Researcher: What surface does this 63-residue minibinder cover on its target, an OB-fold domain-containing protein from Pseudomonadota?

Target: MGEAAERFVVEGLVEQTSAGPRLIGSRCRGCGTFYFPQKASCPNPACTDKAPVAALLPDQGTLYSYTLQRYQPPPLFRMDGWEPYLLGLVDLGEGLQVMGMLTGVKEQEVRIGMTLRLVTEPLYCDDDGTAVLTYKFTPAGTAL

Starting binder: GYEYEYAFVDKDGNPFLIAIAQDKDDPDIYYQDIYDLKTGKLLKRTELTPEEAELAMMLSINQ

This is the structural model for those sequences.
């Protein structure tokens, strides 16, 4: 018992694979729409054969837009000692955009259209030393 | 009122807002709204449960 554990801030968002982390979303078998996070029912009002199933989403995308958020994060995504942080809208293809924090890049280096890859990082440690992780996006053009 | 708002600029330079807010009459209904910030027009509204709204504050926009 003395070894520090890790957990995700929200269960069911990320699957670790041999090729790295992947977001877990849904694809509706009725209309083909992709969603993140997973949906219990297809929210597409045009879909009549609602049948969402789990799907691993692409682990790279392109930056559609970003903002520097100067307000503290929502309680679920708290960060100890938080500072203003970069939020990106990342286009994963198939009409799906995902919002996530950017990491490994300074604001002045961010460019619309840059290629990003999914990573996981700690948000905080809880009282027993467990690291609480979330997903973020980092530039993919920098090797390794 | 809106609980969280994020202002972005699209690829053409048009500013838009993503907002998460509770329905003014029904506390069990939330919305994710996308507004054109130049005109103030609502471009899209997605109804959310409270559980979905909590996640949507930092997670995803569906098209």
């Amino acid at each position: 018992m003395g070894e520090a554990a890790e957990r995700f801030v929200v269960e069911g968002l990320v699957e670790q694979t041999s090729a790295g982390p992947r977001l877990i979303g849904s694809r509706c078998r009725g209309c083909g729409t992709f969603y993140f996070p997973q949906k219990a029912s297809c929210p597409n009002p045009a879909c009549t054969d609602k049948a969402p199933v789990a799907a691993l989403l692409p682990d790279q995308g392109t930056l559609y837009s970003y903002t520097l958020q100067r307000y503290q994060p929502p309680p679920l995504f708290r960060m100890d000692g938080w500072e203003p942080y970069l939020l990106g809208l990342v286009d994963l293809g198939e009409g799906l955009q995902v919002m996530g924090m950017l990491t490994g890049v300074k604001e002045q280096e961010v460019r619309i259209g840059m290629t990003l890859r999914l990573v996981t990082e700690p948000l905080y440690c809880d009282d027993d030393g467990t690291a609480v992780l979330t997903y973020k996006f980092t530039p993919a053009g920098t090797a390794l | 009122g809106y609980e969280y708002e994020y202002a972005f600029v699209d690829k053409d330079g048009n500013p838009f807002l993503i907002a998460i807010a509770q329905d003014k009459d029904d506390p069990d209904i939330y919305y994710q709204d996308i507004y054109d910030l130049k005109t103030g027009k609502l471009l899209k509204r997605t109804e959310l449960t409270p559980e979905e709204a909590e996640l949507a504050m930092m997670l995803s926009i569906n098209q």

Modeller: It covers a largely hydrophobic stretch of strands and neighbouring loops. The binder's first strand forms backbone hydrogen bonds to target Ser65 and Thr67, while its Tyr6, Phe8 and Phe16 lie across target Tyr64, Leu87, Leu89 and Met99. Its helix and the following loop reach target Val10, Pro37, Pro74 and Phe77. All structures and binding effects here are computed, with no experimental test.

Researcher: Taking that design as the parent, what does V9L do?

Modeller: Predicted binding is essentially unchanged, so the parent keeps Val9. Either residue in this first-strand position hydrogen-bonds to target Ser65 through its backbone, which probably explains the tolerance.

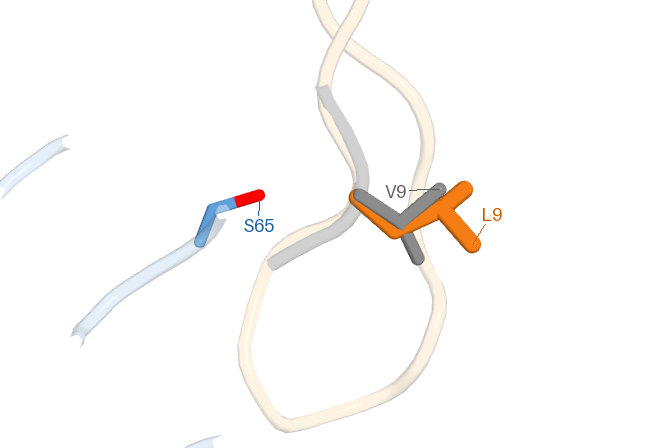
V9L beside target Ser65, with the old side chain gray, the new one orange and target residues blue. In every panel, a dashed line is a polar contact in that particular model; the text goes by what most predictions agree on, which may be fewer bonds.

Researcher: And D10M, next along the strand?

Modeller: It is predicted to bind far more weakly. Binder Asp10 rests against target Tyr64, whereas the methionine variant cannot be placed reliably. Aspartate may stabilize the adjoining turn, but that is an inference.

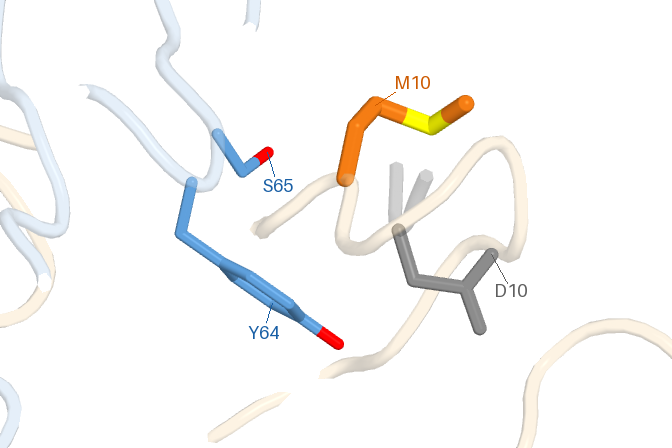
D10M laid onto the parent's pose, near target Tyr64 and Ser65.

Researcher: What about E51F, in the helix?

Modeller: It comes out ahead in the prediction and becomes the parent. Binder Glu51 has no consistent partner on the target, but phenylalanine reaches target Val10, plausibly covering nonpolar surface that suits a charged group poorly.

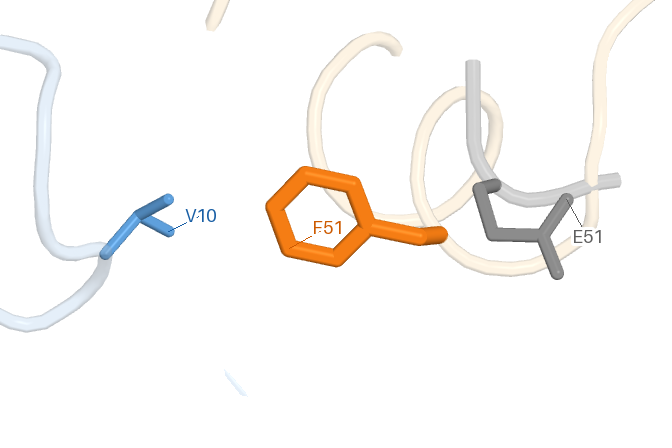
E51F with target Val10.

Researcher: How does F16M fare in the second strand?

Modeller: Predicted binding is greatly reduced. The binder's Phe16 ring lies against target Tyr64 and Leu89, and with methionine no dependable complex emerges. A flexible chain may be a poor substitute for that flat, rigid surface.

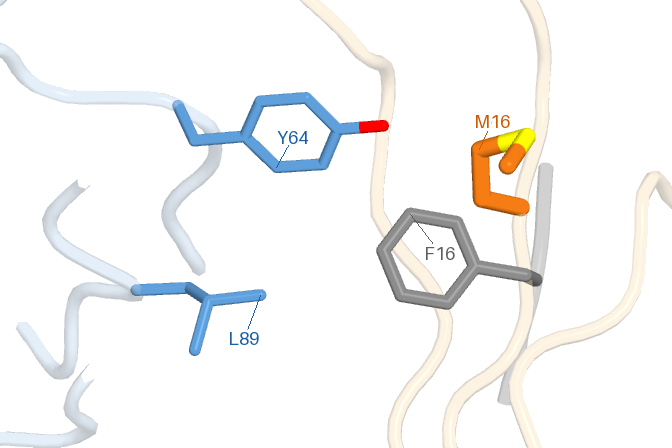
F16M with target Tyr64 and Leu89.

Researcher: And S60L, in the fifth strand?

Modeller: That mutation is predicted to be very harmful. Binder Ser60 only grazes target Phe36 and Met99, and the leucine variant's placement is uncertain. Leucine may be too bulky here, though these light contacts do not establish why.

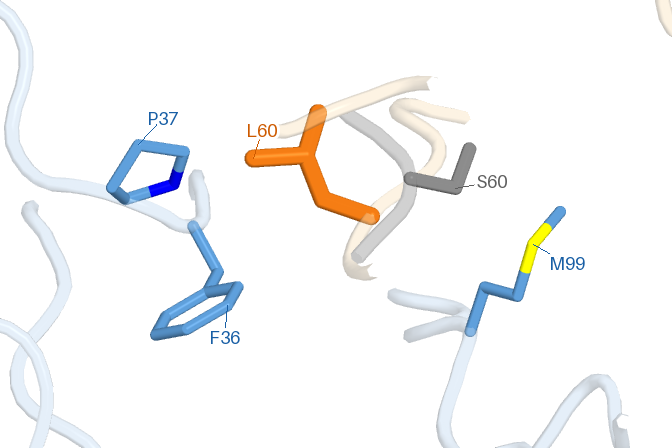
S60L near target Phe36, Pro37 and Met99.

Researcher: Suppose V9M, F16D and L55M come together?

Modeller: The combination falls far behind in the prediction, with no trustworthy binding arrangement. In the parent, Val9 bonds to target Ser65, Phe16 covers target Tyr64 and Leu89, and helix residue Leu55 meets target Val10 and Pro37. Trading the ring for a charge is a plausible cause, but this step cannot separate the mutations.

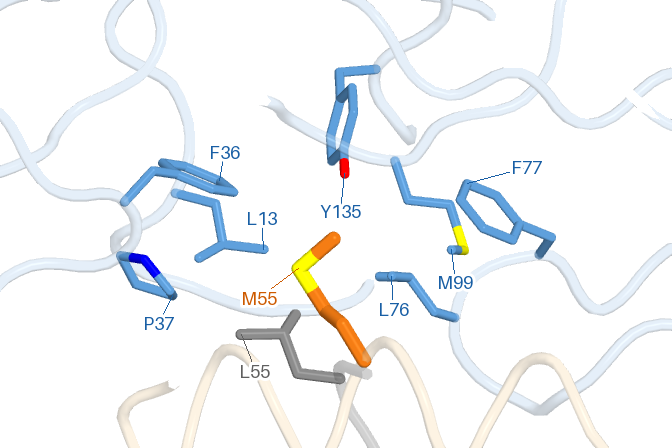
L55M near target Leu13, Pro37 and Phe77.

Researcher: What does M57F do in the loop after the helix?

Modeller: It is predicted to bind much more tightly, and is carried forward. Binder Met57 contacts target Pro74; phenylalanine keeps that and adds target Phe77, Leu87, Met99 and Met101, apparently filling a hydrophobic hollow. Binder Phe51 also gains target Leu13 and Pro37, while binder Tyr6 loses target Met99.

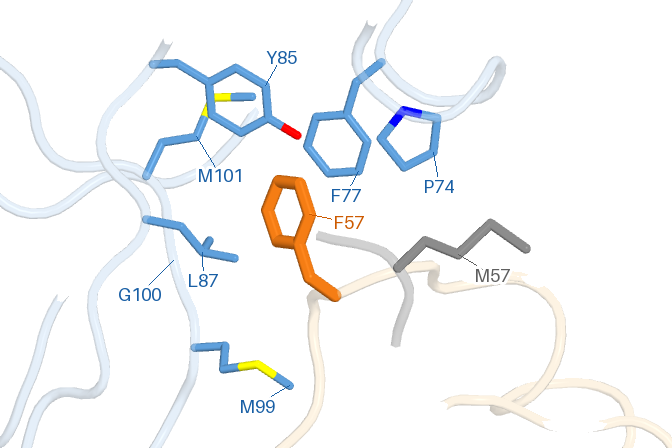
M57F among target Pro74, Phe77, Leu87, Met99 and Met101.

Researcher: Then Y4H, F51M and M58F together?

Modeller: They are predicted to bind worse than the parent. On the first strand, binder His4 still touches target Pro74, but Met51 gives up the ring's contacts with target Val10, Leu13 and Pro37. The parent's loop residue Met58 now sits against target Val9, Val10, Leu13, Phe77 and Tyr135, and phenylalanine keeps all but Val10. Uncovering that patch may matter, though no mutation is isolated.

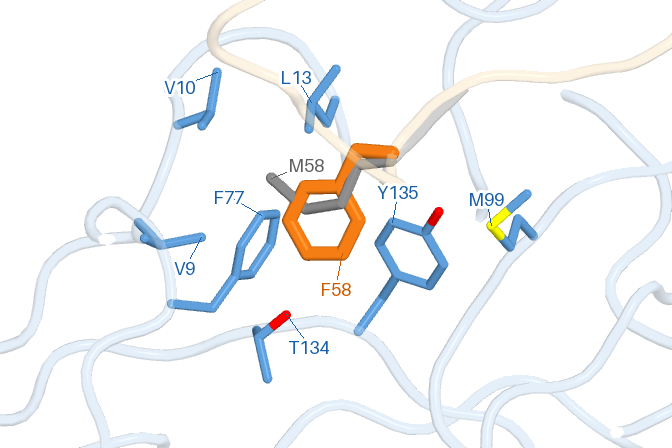
M58F among target Val9, Val10, Leu13, Phe77 and Tyr135.

Researcher: What happens with F57P?

Modeller: Predicted binding is reduced. Proline still meets target Pro74, Phe77 and Leu87, but misses Met99 and Met101. Its small ring probably fills less of the hollow, and a new backbone hydrogen bond from binder Met58 to target Tyr135 does not appear to compensate.

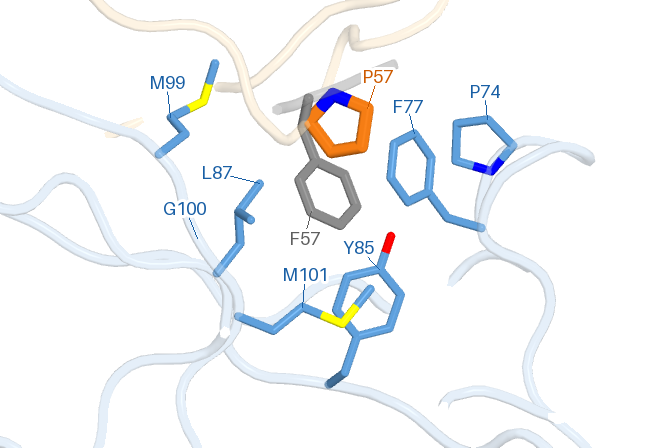
F57P with target Pro74, Phe77, Leu87, Met99 and Met101.

Researcher: And E52V, back in the helix?

Modeller: This step comes out behind in the prediction. Binder Glu52 leans on target Pro37 and forms a salt bridge with target Lys39. Valine merely brushes the proline and cannot pair with the lysine, which is the likely cost.

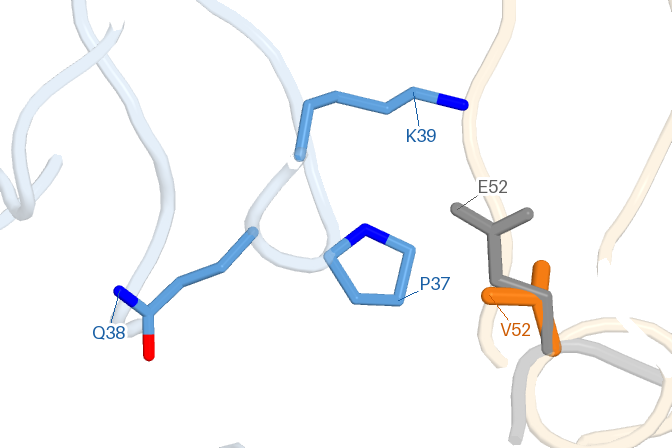
E52V beside target Pro37, Gln38 and Lys39.

Researcher: How about F51L?

Modeller: It is predicted to bind more weakly. Binder Phe51 spans target Val10, Leu13 and Pro37, while leucine hardly reaches even Val10. Being hydrophobic seems insufficient here without the ring's reach and breadth.

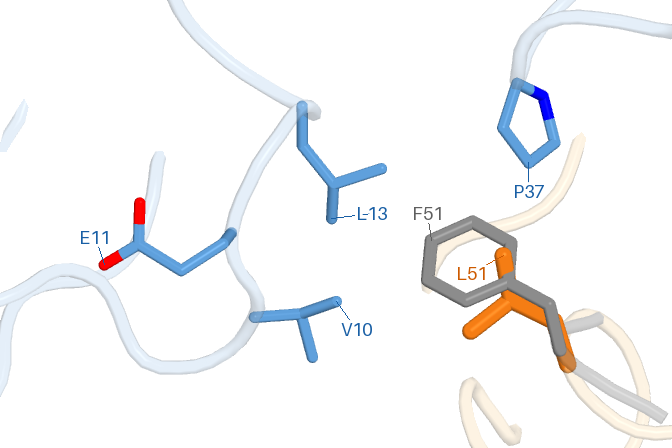
F51L near target Val10, Leu13 and Pro37.

Researcher: What about L55E, one helical turn along?

Modeller: Predicted binding is sharply reduced. Binder Leu55 nestles against target Val10, Leu13 and Pro37, and glutamate retains only Val10. Taking a carboxylate out of water and setting it against this nonpolar patch is probably expensive.

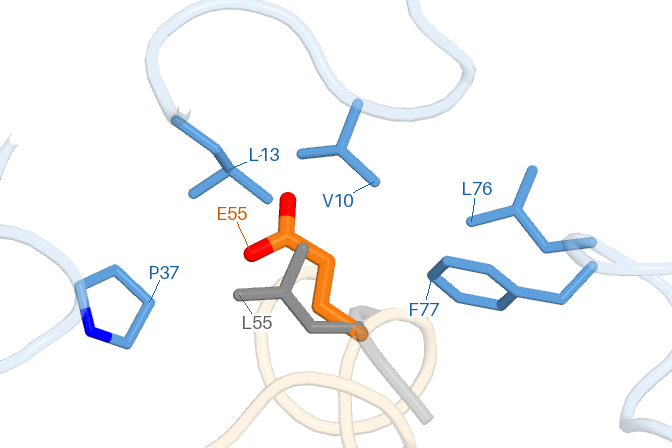
L55E with target Val10, Leu13 and Pro37.

Researcher: What comes of combining A7E, Q32L and K38R?

Modeller: Predicted binding is improved, and all three enter the parent. Binder Ala7 only skims target Thr67, whereas Glu7 makes a backbone hydrogen bond to it. In the third strand, binder Leu32 loses glutamine's faint contact with target Met99, and loop position 38 has no regular target contact either way. Alanine makes the same backbone bond in the starting design, so the contacts neither explain the gain well nor single out a mutation.

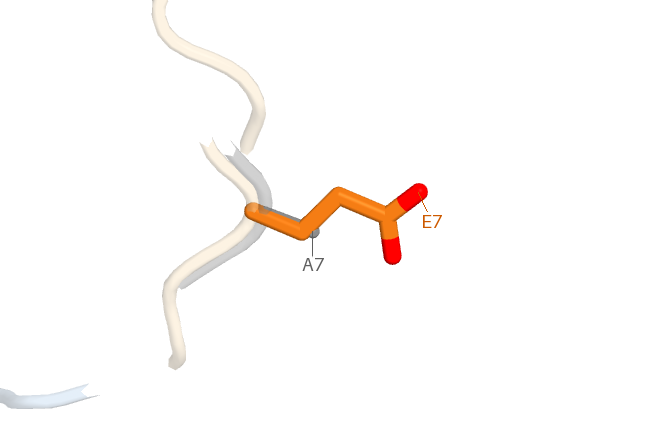
A7E, with no target residue close enough to be drawn.

Researcher: From that parent, what does L55K do?

Modeller: It is predicted to be harmful. Like glutamate, lysine keeps target Val10 but loses target Leu13 and Pro37. With both charges disfavored, the patch appears to want a nonpolar partner.

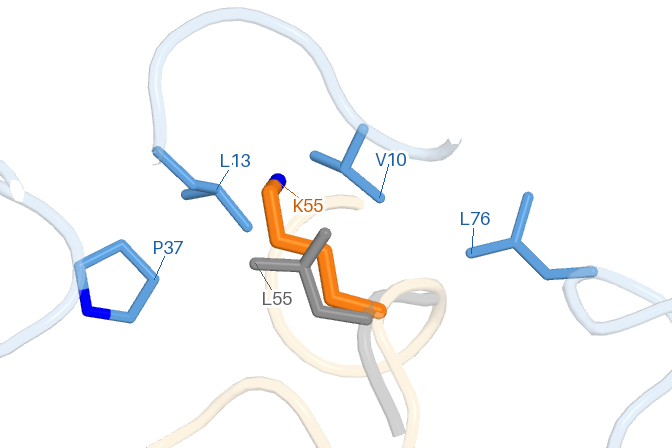
L55K beside target Val10, Leu13 and Pro37.

Researcher: And Y6G, in the first strand?

Modeller: The variant is predicted to bind worse. Binder Tyr6 covers target Leu87 and Met99, while glycine makes only glancing contact with target Gln69. Removing the ring likely exposes hydrophobic surface, and glycine may also loosen the strand.

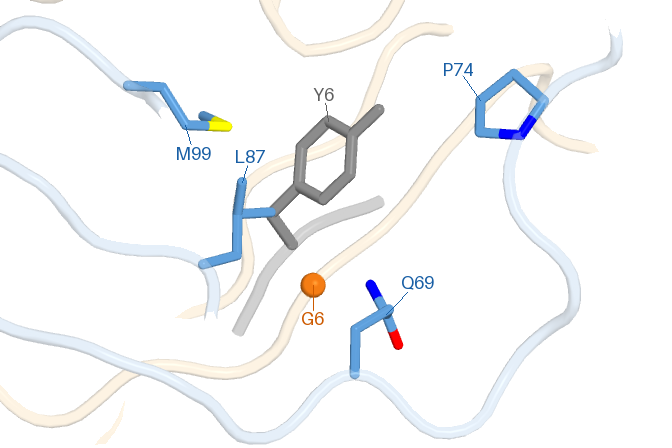
Y6G near target Gln69, Leu87 and Met99.

Researcher: How does F57P fare on the current parent?

Modeller: Again it comes out behind in the prediction. Here binder Phe57 touches target Pro74, Phe77, Tyr85, Leu87, Met99 and Met101. Proline keeps just Pro74 and Leu87, consistent with an underfilled hollow in both backgrounds.

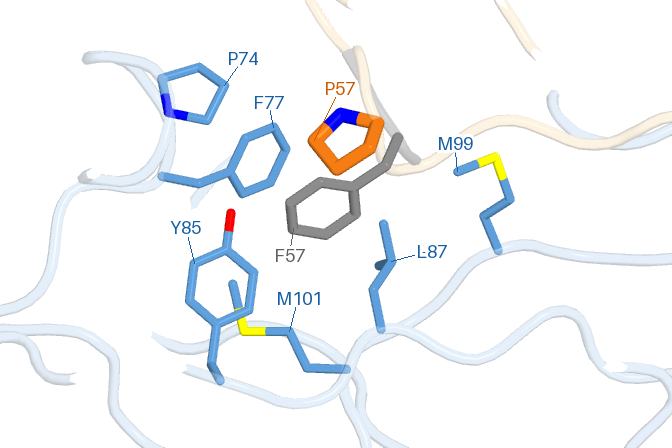
F57P among target Pro74, Phe77, Tyr85, Leu87, Met99 and Met101.

Researcher: What about V9R, M58V and S60A in one step?

Modeller: Together they reduce predicted binding. Binder Arg9 preserves the backbone bond to target Ser65. The shorter Val58 loses target Val9, Val10 and Leu13 while gaining Phe36. Binder Ala60 still sits against target Phe36, Leu96 and Val98, but lacks serine's hydrogen bonds to the Phe36 backbone. Either loss could contribute, and their effects cannot be separated.

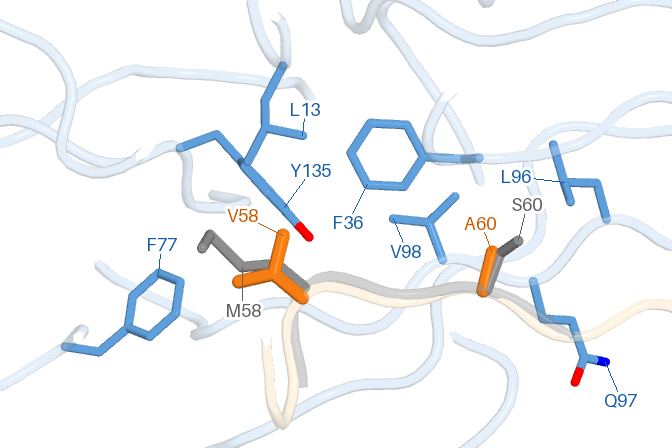
M58V and S60A with target Leu13, Phe36, Phe77, Leu96, Val98 and Tyr135.

Researcher: And Q63L, at the binder's C-terminus?

Modeller: It is predicted to be harmless but offers no clear gain, so the parent stays. Binder Gln63 touches target Gln97 and makes a backbone hydrogen bond with target Gly95. Leucine bonds to Gln97 instead and adds contact with target Tyr64, apparently an even trade.

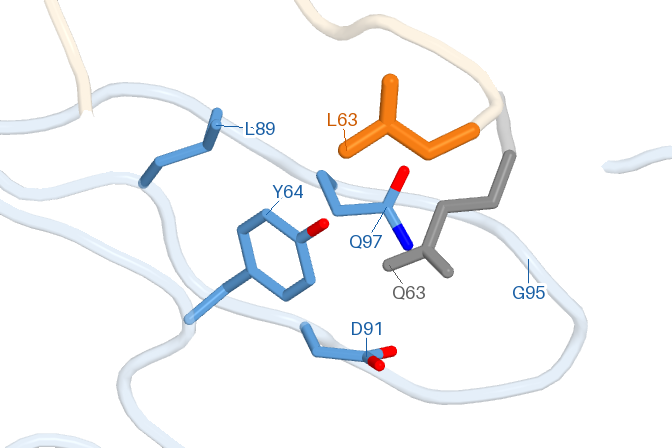
Q63L near target Tyr64, Gly95 and Gln97.

Researcher: What does F57V do?

Modeller: It is predicted to bind far worse. Valine retains target Pro74, Phe77 and Leu87 but loses Tyr85, Met99 and Met101, and binder Ser60 loses its backbone-to-backbone bond with target Phe36. A small side chain again seems inadequate, though the contacts do not clearly explain why valine costs more than proline.

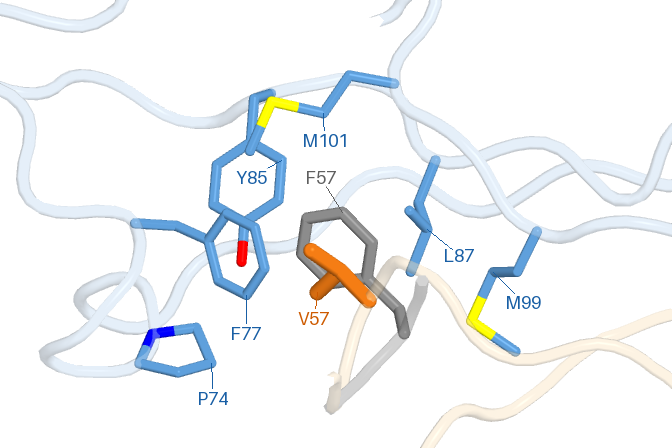
F57V with target Pro74, Phe77, Tyr85, Leu87, Met99 and Met101.

Researcher: Which design is best overall?

Modeller: The one carrying A7E, Q32L, K38R, E51F and M57F. It is predicted to bind far better than the starting design, and its interface is modelled with confidence.

Final binder: GYEYEYEFVDKDGNPFLIAIAQDKDDPDIYYLDIYDLRTGKLLKRTELTPFEAELAFMLSINQ

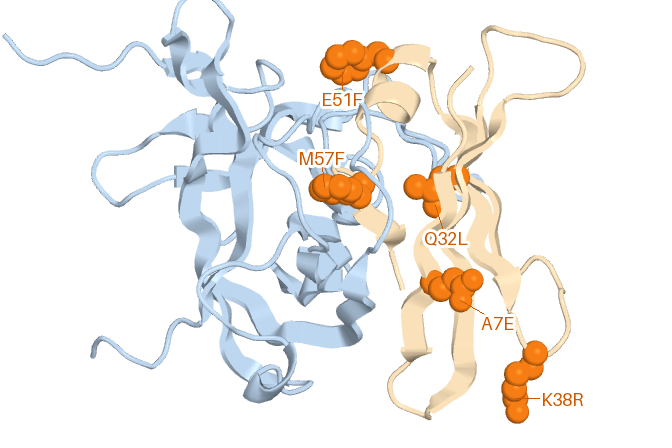
The final complex, with the target pale blue, the binder pale orange and side chains that differ from the start as orange spheres.

Researcher: So what does this target want from a binder?

Modeller: The predictions favor broad hydrophobic coverage framed by backbone hydrogen bonds. The clearest preference is for phenylalanine at binder position 57, in the hollow around target Phe77, Leu87 and Met101. Binder Phe51 and Leu55, accompanied by Met58, cover the nonpolar patch around target Val10, while the binder's aromatic Tyr6, Phe8 and Phe16 lie across the target's strands.

Among polar residues, the predictions favor keeping binder Asp10 beside target Tyr64, acidic Glu52 opposite target Lys39, and small, hydrogen-bonding Ser60 beside target Phe36. Binder positions 9 and 63, which bond through their backbones, both tolerate leucine. The changes to avoid in the binder, according to these models, are a charge at 55, a bulky leucine at 60, nonpolar replacements at 10 or 52, and loss of the aromatic rings at 6, 16, 51 or 57.